# Mutating a nanobody against a bacterial DUF2442 domain-containing protein

Target, the DUF2442 domain-containing protein: MNPRIKQVIPRDDYKLLLFFTNGEKGVYDCLHLLDFGVFKELQDKNYFKLAKALHGTVVWPHEQDICPDTLYLDSVKENA

Starting nanobody, numbered sequentially along the chain: QVQLQESGGGLVQAGGSLRLSCAASGNISSINMMGWYRQAPGKERELVASIYSSGRIRYADSVKGRFTISRDNAKNTVYLQMNSLKPEDTAVYYCAAYIISRSYYGGYFHRITRYWGQGTQVTVSS

Predicted structure:
């Protein structure tokens, strides 16, 4: 089972700094999500920054979330 | 829930053409977008072309006018026609599909998930 999200820090450039349960860190780029239906709301930077870690993934108040495996596999990992 | 199979990669001389195919199977009715990404050695994976369920198409600036994405709904297949190939187009090309589905664990969520194919190598020699 891939590591889950422990903490998220949303950035102004539509990227998420992710901290995983195994101690890894990564950056996930949300730009491509801004074209998908209910995820278009993320284009508002004031809304985007409301991202929080919940249920092992990243969620927004209007019930958008991202598959935690997608977040782990597609994030660019940072070196220790 | 979704399987993606690429084909059509290979070695070609600069100025040549290749046609990539990506066949989707499984729970294909929930696909919101299919597209092609590429990753050259030492670089990040980048979007090349995408086609949305609405019919909207997007291209990376570096391929506009040379590459064409299309879809055959009867075969659940997307194609990438690559013309006027350059050495800098050398990369592994990946098919991707984005799905929005419902999930529940303390509330109803609209979950986005991305599926990747295995990739097909495109090599453009000078």
């Amino acid at each position: 089972m891939n590591p889950r999200i422990k903490q998220v820090i949303p950035r102004d450039d539509y990227k998420l700094l992710l901290f995983f349960t195994n101690g890894e860190k990564g950056v996930y780029d949300c730009l491509h999500l801004l074209d998908f239906g209910v995820f278009k709301e993320l284009q508002d930077k004031n809304y985007f920054k409301l991202a929080k870690a919940l249920h092992g993934t990243v969620v927004w108040p209007h019930e958008q979330d991202i598959c935690p495996d997608t977040l782990y596999l597609d994030s660019v990992k940072e070196n220790a | 829930q979704v399987q993606l199979q690429e084909s059509g990669g290979g070695l070609v001389q600069a100025g040549g053409s290749l046609r990539l195919s990506c066949a989707a199977s499984g729970n294909i009715s929930s696909i919101n977008m299919m597209g092609w990404y590429r990753q050259a050695p030492g670089k990040e994976r980048e979007l090349v072309a995408s086609i949305y369920s609405s019919g909207r198409i997007r291209y990376a600036d570096s391929v506009k006018g040379r590459f064409t994405i299309s879809r055959d709904n009867a075969k659940n297949t997307v194609y990438l026609q690559m013309n006027s190939l350059k050495p800098e187009d050398t990369a592994v090309y990946y098919c991707a599909a984005y799905i929005i589905s419902r999930s529940y664990y303390g509330g109803y969520f609209h979950r986005i998930t991305r599926y990747w194919g295995q990739g097909t190598q495109v090599t453009v020699s000078s």

All structures are computed, and each mutation's effect is inferred from the predicted interface rather than measured.

## Step 1

For this binder, lysine in place of both Phe109 and Arg111 is predicted to hinder binding severely. In the starting design, these CDR3 residues flank the target's Asp65: Phe109 rests on target Val59, Glu63 and Asp65, while Arg111 forms a salt bridge with Asp65 and touches target Cys67. The variant has no reliable binding mode. Keeping a positive charge at 111 is not enough here, though either mutation could be responsible.

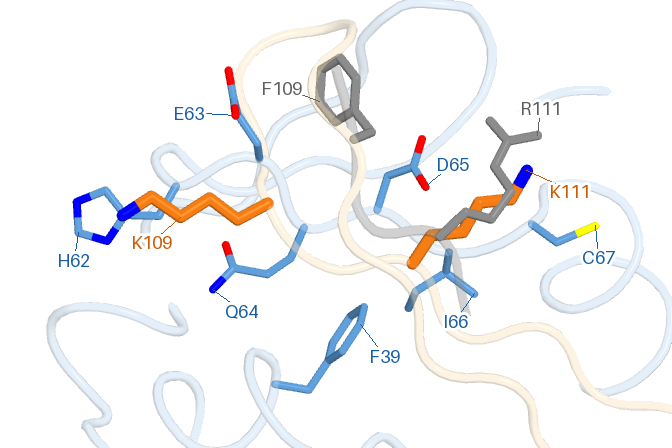
Lysines in place of Phe109 and Arg111, overlaid on the earlier pose, with old side chains gray, new ones orange and target residues, including Glu63, Asp65 and Cys67, blue. Dashes in these pictures mark polar contacts in a single prediction; the discussion ignores those that don't recur across predictions.

## Step 2

Here's what arginine in place of His110 and phenylalanine in place of Ile112 do to the starting binder: they raise predicted affinity. Both positions keep their backbone hydrogen bonds along target Glu63, Asp65 and Cys67, and Arg110 adds a bond to the backbone of target His62. Phe112 sits against target Leu33 and Phe39, giving up isoleucine's contacts with Phe36 and Ile66. The added bond or the aromatic fit may outweigh binder Tyr52 and Arg58 losing their hold on target Asp35. Both mutations carry forward.

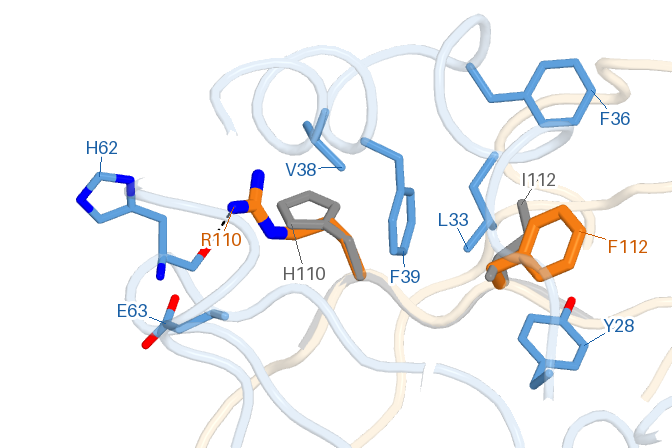
Arginine in place of His110 and phenylalanine in place of Ile112, with target Leu33, Phe39 and His62.

## Step 3

With leucine in place of Ile100, histidine in place of Arg110 and isoleucine in place of Phe112, the nanobody is expected to be an inferior binder. The reversions restore the original contacts at 110 and 112, forfeiting the bond to target His62. Leu100 touches target Phe39 but no longer Phe36, and binder Tyr105 loses its backbone hydrogen bond to target His55. Undoing step 2 may be explanation enough, so leucine's own effect is unclear.

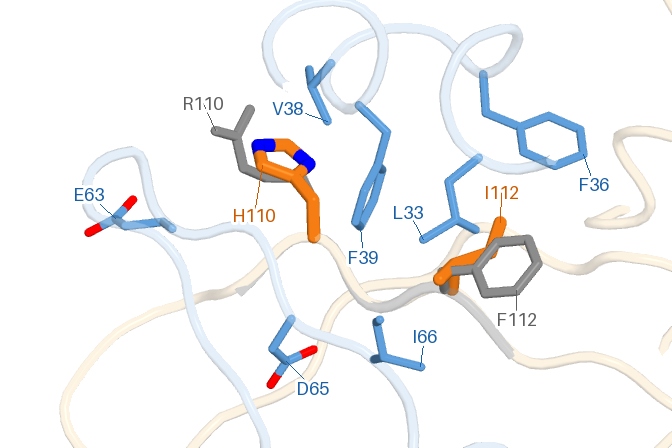
Histidine in place of Arg110 and isoleucine in place of Phe112, with target Phe36, Val38, Phe39 and Ile66.

## Step 4

Aspartate in place of Asn32, histidine in place of Phe109 and serine in place of Arg111 seem to diminish predicted affinity sharply. In the best design so far, Asn32 of CDR1 touches target Phe36, Phe109 covers target His55, Val59, Glu63 and Asp65, and Arg111 pairs with that aspartate. Serine cannot supply the salt bridge, but no dependable complex emerges to show which loss matters.

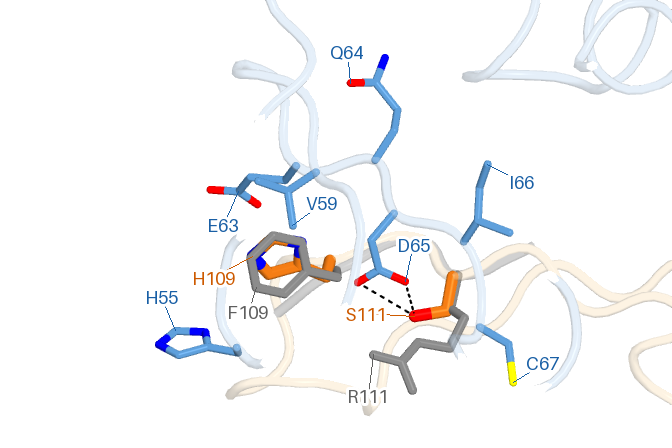
Histidine in place of Phe109 and serine in place of Arg111, with target Val59, Glu63 and Asp65.

## Step 5

For this binder, aspartate in place of Arg111 and histidine in place of Arg114 greatly hinder modelled binding. The arginines form salt bridges with target Asp65 and Asp74 respectively, and Arg114 also has a backbone hydrogen bond to target Thr70. The variant cannot be placed with confidence. Plausibly, Asp111 is repelled by the target's Asp65, while a short, mostly neutral histidine serves Asp74 poorly.

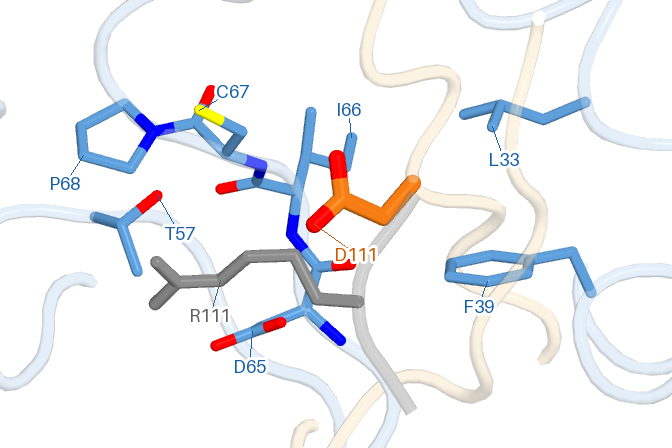
Aspartate in place of Arg111, overlaid on the earlier pose beside target Asp65 and Cys67.

## Step 6

Here's what leucine in place of Tyr98 and serine in place of Arg111 do: they lower computed affinity steeply. Tyr98, early in CDR3, lies against target His32 and Phe36 in the best design so far. Its ring and the salt bridge to target Asp65 are removed together, and the binding geometry becomes too uncertain to separate their effects.

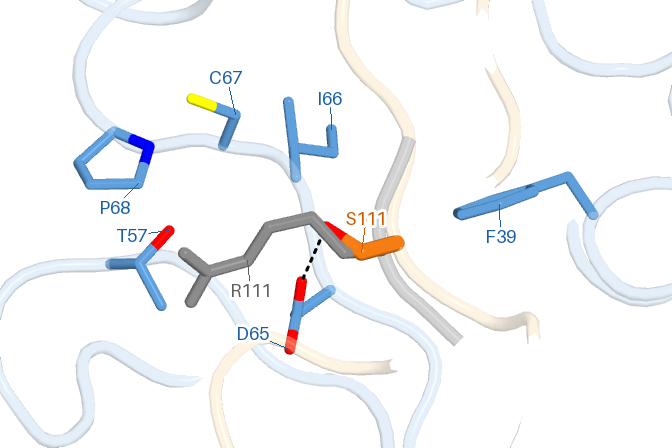
Serine in place of Arg111, with target Thr57, Asp65 and Cys67.

## Step 7

With arginine in place of Tyr98 and valine in place of Phe109, the nanobody is predicted to be a far inferior binder. It finds no convincing position even though Arg111 is intact. A charged side chain may be unwelcome beside target His32 and Phe36, or valine may be too short to cover the surface around target Val59 and Glu63.

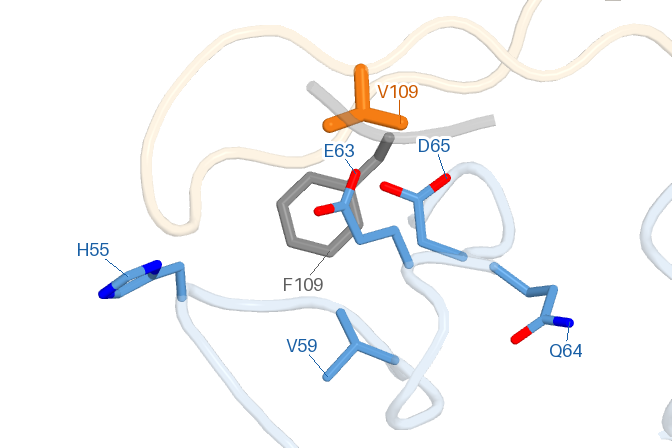
Valine in place of Phe109, with target His55, Val59 and Glu63.

## Step 8

Arginine in place of Tyr98 and lysine in place of Arg114 seem to diminish modelled affinity greatly, again leaving the complex unresolved. The recurrence of Arg98 casts suspicion on it. However, lysine lacks arginine's broad, planar hydrogen-bonding group and may also hold target Asp74 less well.

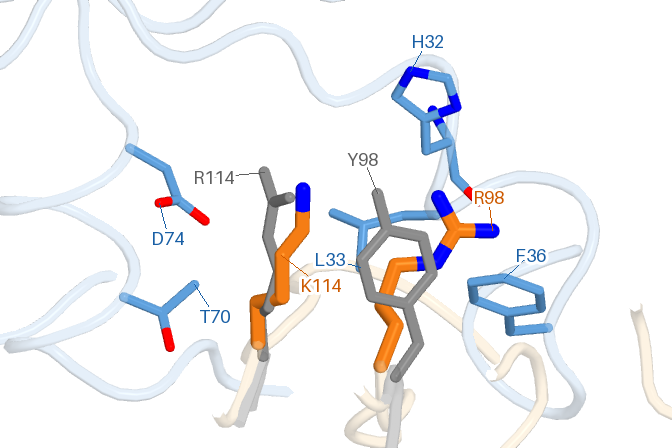
Arginine in place of Tyr98 and lysine in place of Arg114, overlaid on the earlier pose beside target His32, Phe36 and Asp74.

## Step 9

For this binder, alanine in place of Ser103, histidine in place of Phe109 and serine in place of Thr113 are predicted to help binding. Position 103 only grazes target Asp65 before and after, and Ser113 merely brushes target Cys67, where threonine was in close contact. His109 keeps only target Glu63 from phenylalanine's footprint.

Meanwhile, binder Tyr105 trades its backbone bond to target His55 for contact with Val59 and Asp65, including a hydrogen bond to the latter. The smaller ring at 109 may make room for this, although no mutation is tested alone. All three join the best design so far.

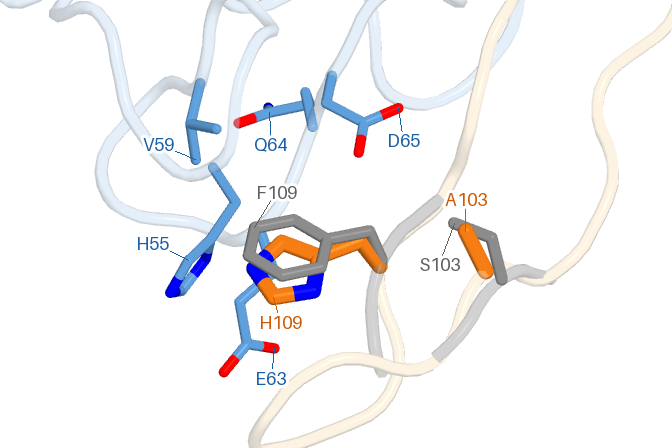
Histidine in place of Phe109 and alanine in place of Ser103, with target Val59, Glu63 and Asp65.

## Step 10

Here's what tryptophan in place of Tyr98 and serine in place of Arg111 do: they lower predicted affinity by a wide margin. Trp98 meets target Phe36, whereas tyrosine touched His32. Ser111 hydrogen-bonds to target Asp65 but loses the salt bridge and the Cys67 contact. Binder Tyr105 also loses its bond to Asp65, and binder Phe112 leaves target His32. A neutral hydrogen bond may be a poor substitute for the charge pair, though the bulky tryptophan could contribute.

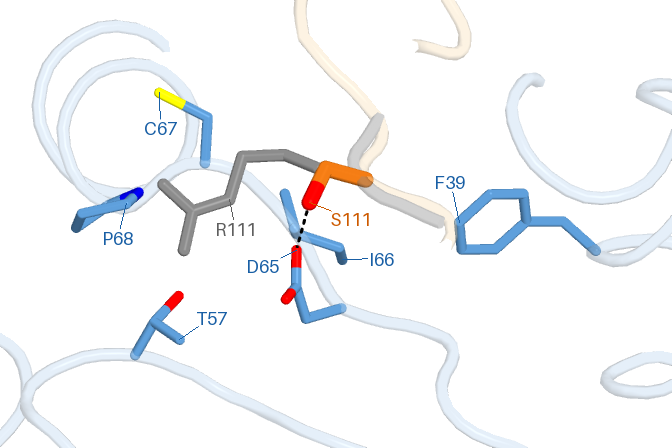
Serine in place of Arg111, with target Asp65, Ile66 and Cys67.

## Step 11

With aspartate in place of Arg111 and leucine in place of both Phe112 and Arg114, the nanobody is expected to prove a much poorer binder. No trustworthy arrangement results. The mutations remove the positive partners of target Asp65 and Asp74, plus the ring that now nestles among target His32, Leu33, Phe36 and Phe39. Adding an acid against this acidic surface probably compounds the loss.

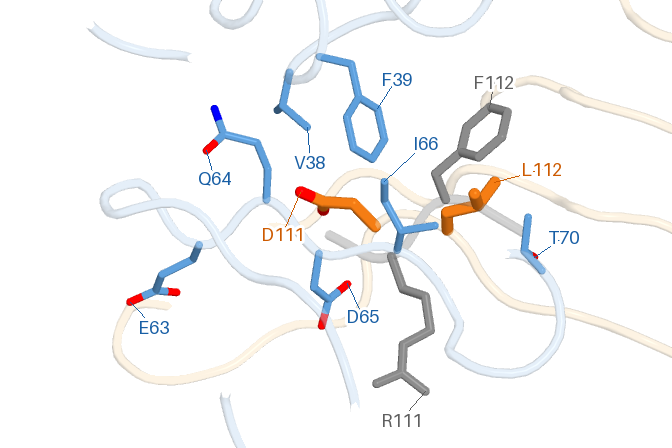
Aspartate in place of Arg111 and leucine in place of Phe112, with target Phe39, Asp65 and Ile66.

## Step 12

Asparagine in place of Arg111 and tryptophan in place of Phe112 seem to diminish computed affinity drastically, with no settled binding mode. Asparagine is polar but offers target Asp65 no countercharge. Tryptophan might crowd target Leu33 and Phe39, straining the backbone hydrogen bonds made by position 112.

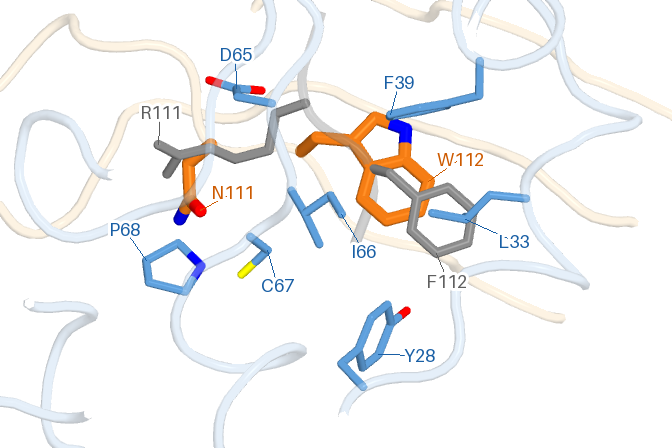
Asparagine in place of Arg111 and tryptophan in place of Phe112, with target Leu33, Phe39 and Asp65.

## Step 13

For this binder, alanine in place of Arg111 and methionine in place of Phe112 strongly hinder predicted binding, and the new contacts cannot be assigned. Flexible, nonpolar methionine should be a reasonable match for target Leu33 and Phe39, which also accommodate isoleucine. Removing the salt bridge to target Asp65 is therefore the likelier cause.

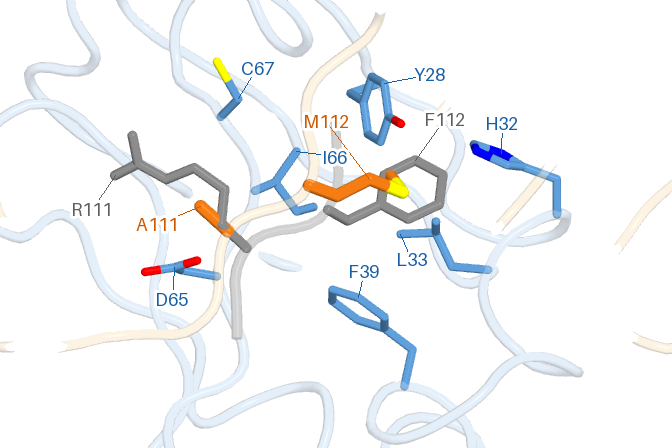
Alanine in place of Arg111 and methionine in place of Phe112, with target Leu33, Phe39 and Asp65.

## Step 14

Here's what aspartate in place of Asn32 and alanine in place of Tyr98 do: they raise modelled affinity. Asp32 stays on target Phe36, and Ala98 touches that ring instead of tyrosine's partner, His32. Binder Met33 regains contact with Phe36, and binder Tyr52 again hydrogen-bonds to target Asp35. Less bulk at 98 may let CDR1 and CDR2 settle closer, though the credit belongs to the pair, and both carry forward.

Asp32 and His109 have now each appeared in an improved design, which points to Ser111 as the probable liability in step 4.

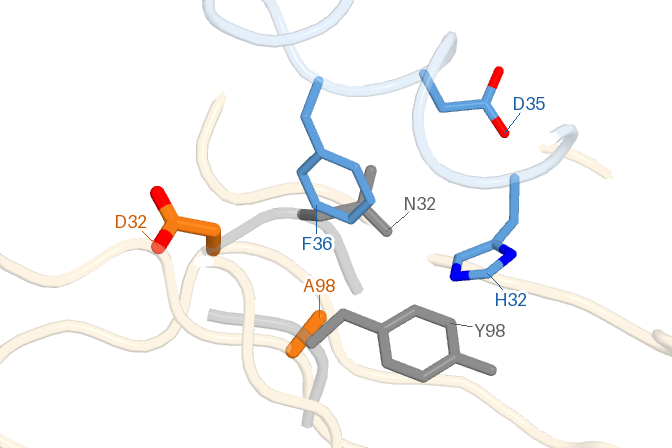
Aspartate in place of Asn32 and alanine in place of Tyr98, with target His32, Asp35 and Phe36.

## Step 15

With phenylalanine in place of Ile100 and tyrosine in place of Arg111, the nanobody is predicted to be a far weaker binder. In the best design so far, Ile100 fits against target Phe36, Val38 and Phe39, where a rigid ring may be too large. Tyrosine offers length but no charge for target Asp65. Without a credible complex, both explanations remain tentative.

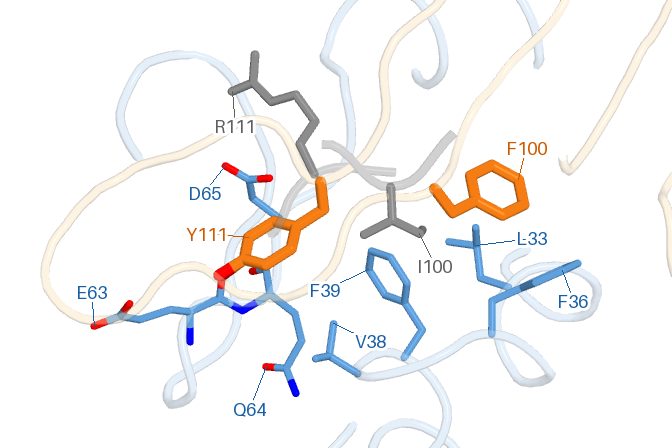
Phenylalanine in place of Ile100 and tyrosine in place of Arg111, with target Phe36, Phe39 and Asp65.

## Step 16

Glutamate in place of Arg56, valine in place of Arg58 and leucine in place of Arg111 seem to diminish predicted affinity severely. Both CDR2 arginines form salt bridges with target Asp35, whereas their replacements make no lasting contact. Leu111 lies on target Phe39 instead of Asp65 and Cys67. The binder shifts, and its Tyr52 loses the bond to target Asp35, while its Ile100 and Tyr105 leave target Val38 and His55. The salt bridges appear to help orient the whole interface.

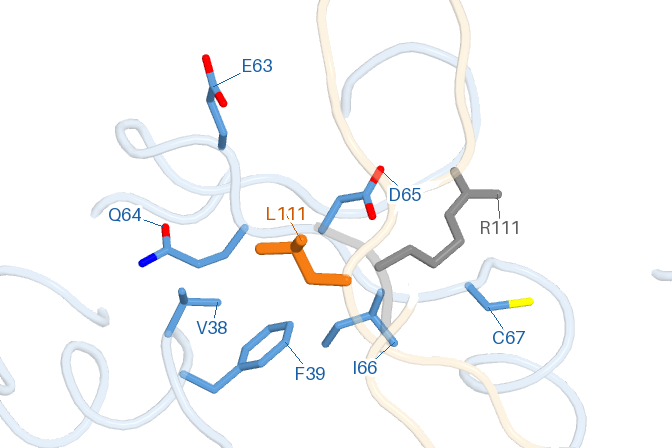
Leucine in place of Arg111, with target Phe39, Asp65 and Cys67.

## The resulting design

The best design overall comes from step 14 and is predicted to bind far better than the start. It carries Arg110 and Phe112 from step 2, Ala103, His109 and Ser113 from step 9, and Asp32 and Ala98 from step 14.

Final sequence: QVQLQESGGGLVQAGGSLRLSCAASGNISSIDMMGWYRQAPGKERELVASIYSSGRIRYADSVKGRFTISRDNAKNTVYLQMNSLKPEDTAVYYCAAAIISRAYYGGYHRRFSRYWGQGTQVTVSS

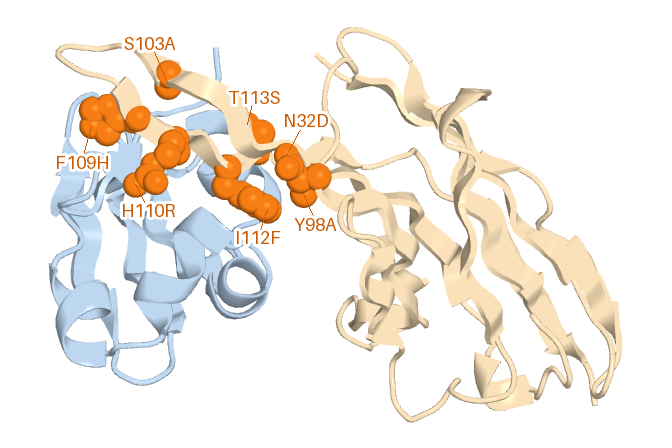
The final complex, with the target pale blue, the binder pale orange and side chains that differ from the start as orange spheres.

## What this target wants from a binder

The predictions favor a CDR3 whose backbone, at 110 and 112, pairs with target Glu63, Asp65 and Cys67. They also favor arginines facing the target's aspartates: binder 111 for Asp65, 114 for Asp74, and 56 and 58 for Asp35. The case is strongest for Arg111. It is never mutated alone, but every variant lacking it fares far worse, even with lysine. Binder Tyr52, Tyr105 and framework Trp116 add hydrogen bonds to the same aspartates, and Arg110 reaches the backbone of target His62.

On the target's hydrophobic patch of Leu33, Phe36, Val38 and Phe39, the favored combination is binder Phe112, Ile100 and Met33, with a small alanine at 98. More bulk is not always better: smaller residues at 98 and 109 accompany gains in which other binder residues pick up contacts.

The predictions argue against removing the salt-bridging arginines or placing acids opposite the target's aspartates. More tentatively, since these come with other mutations, they disfavor arginine at 98, lysine or valine at 109, and replacing Ile100.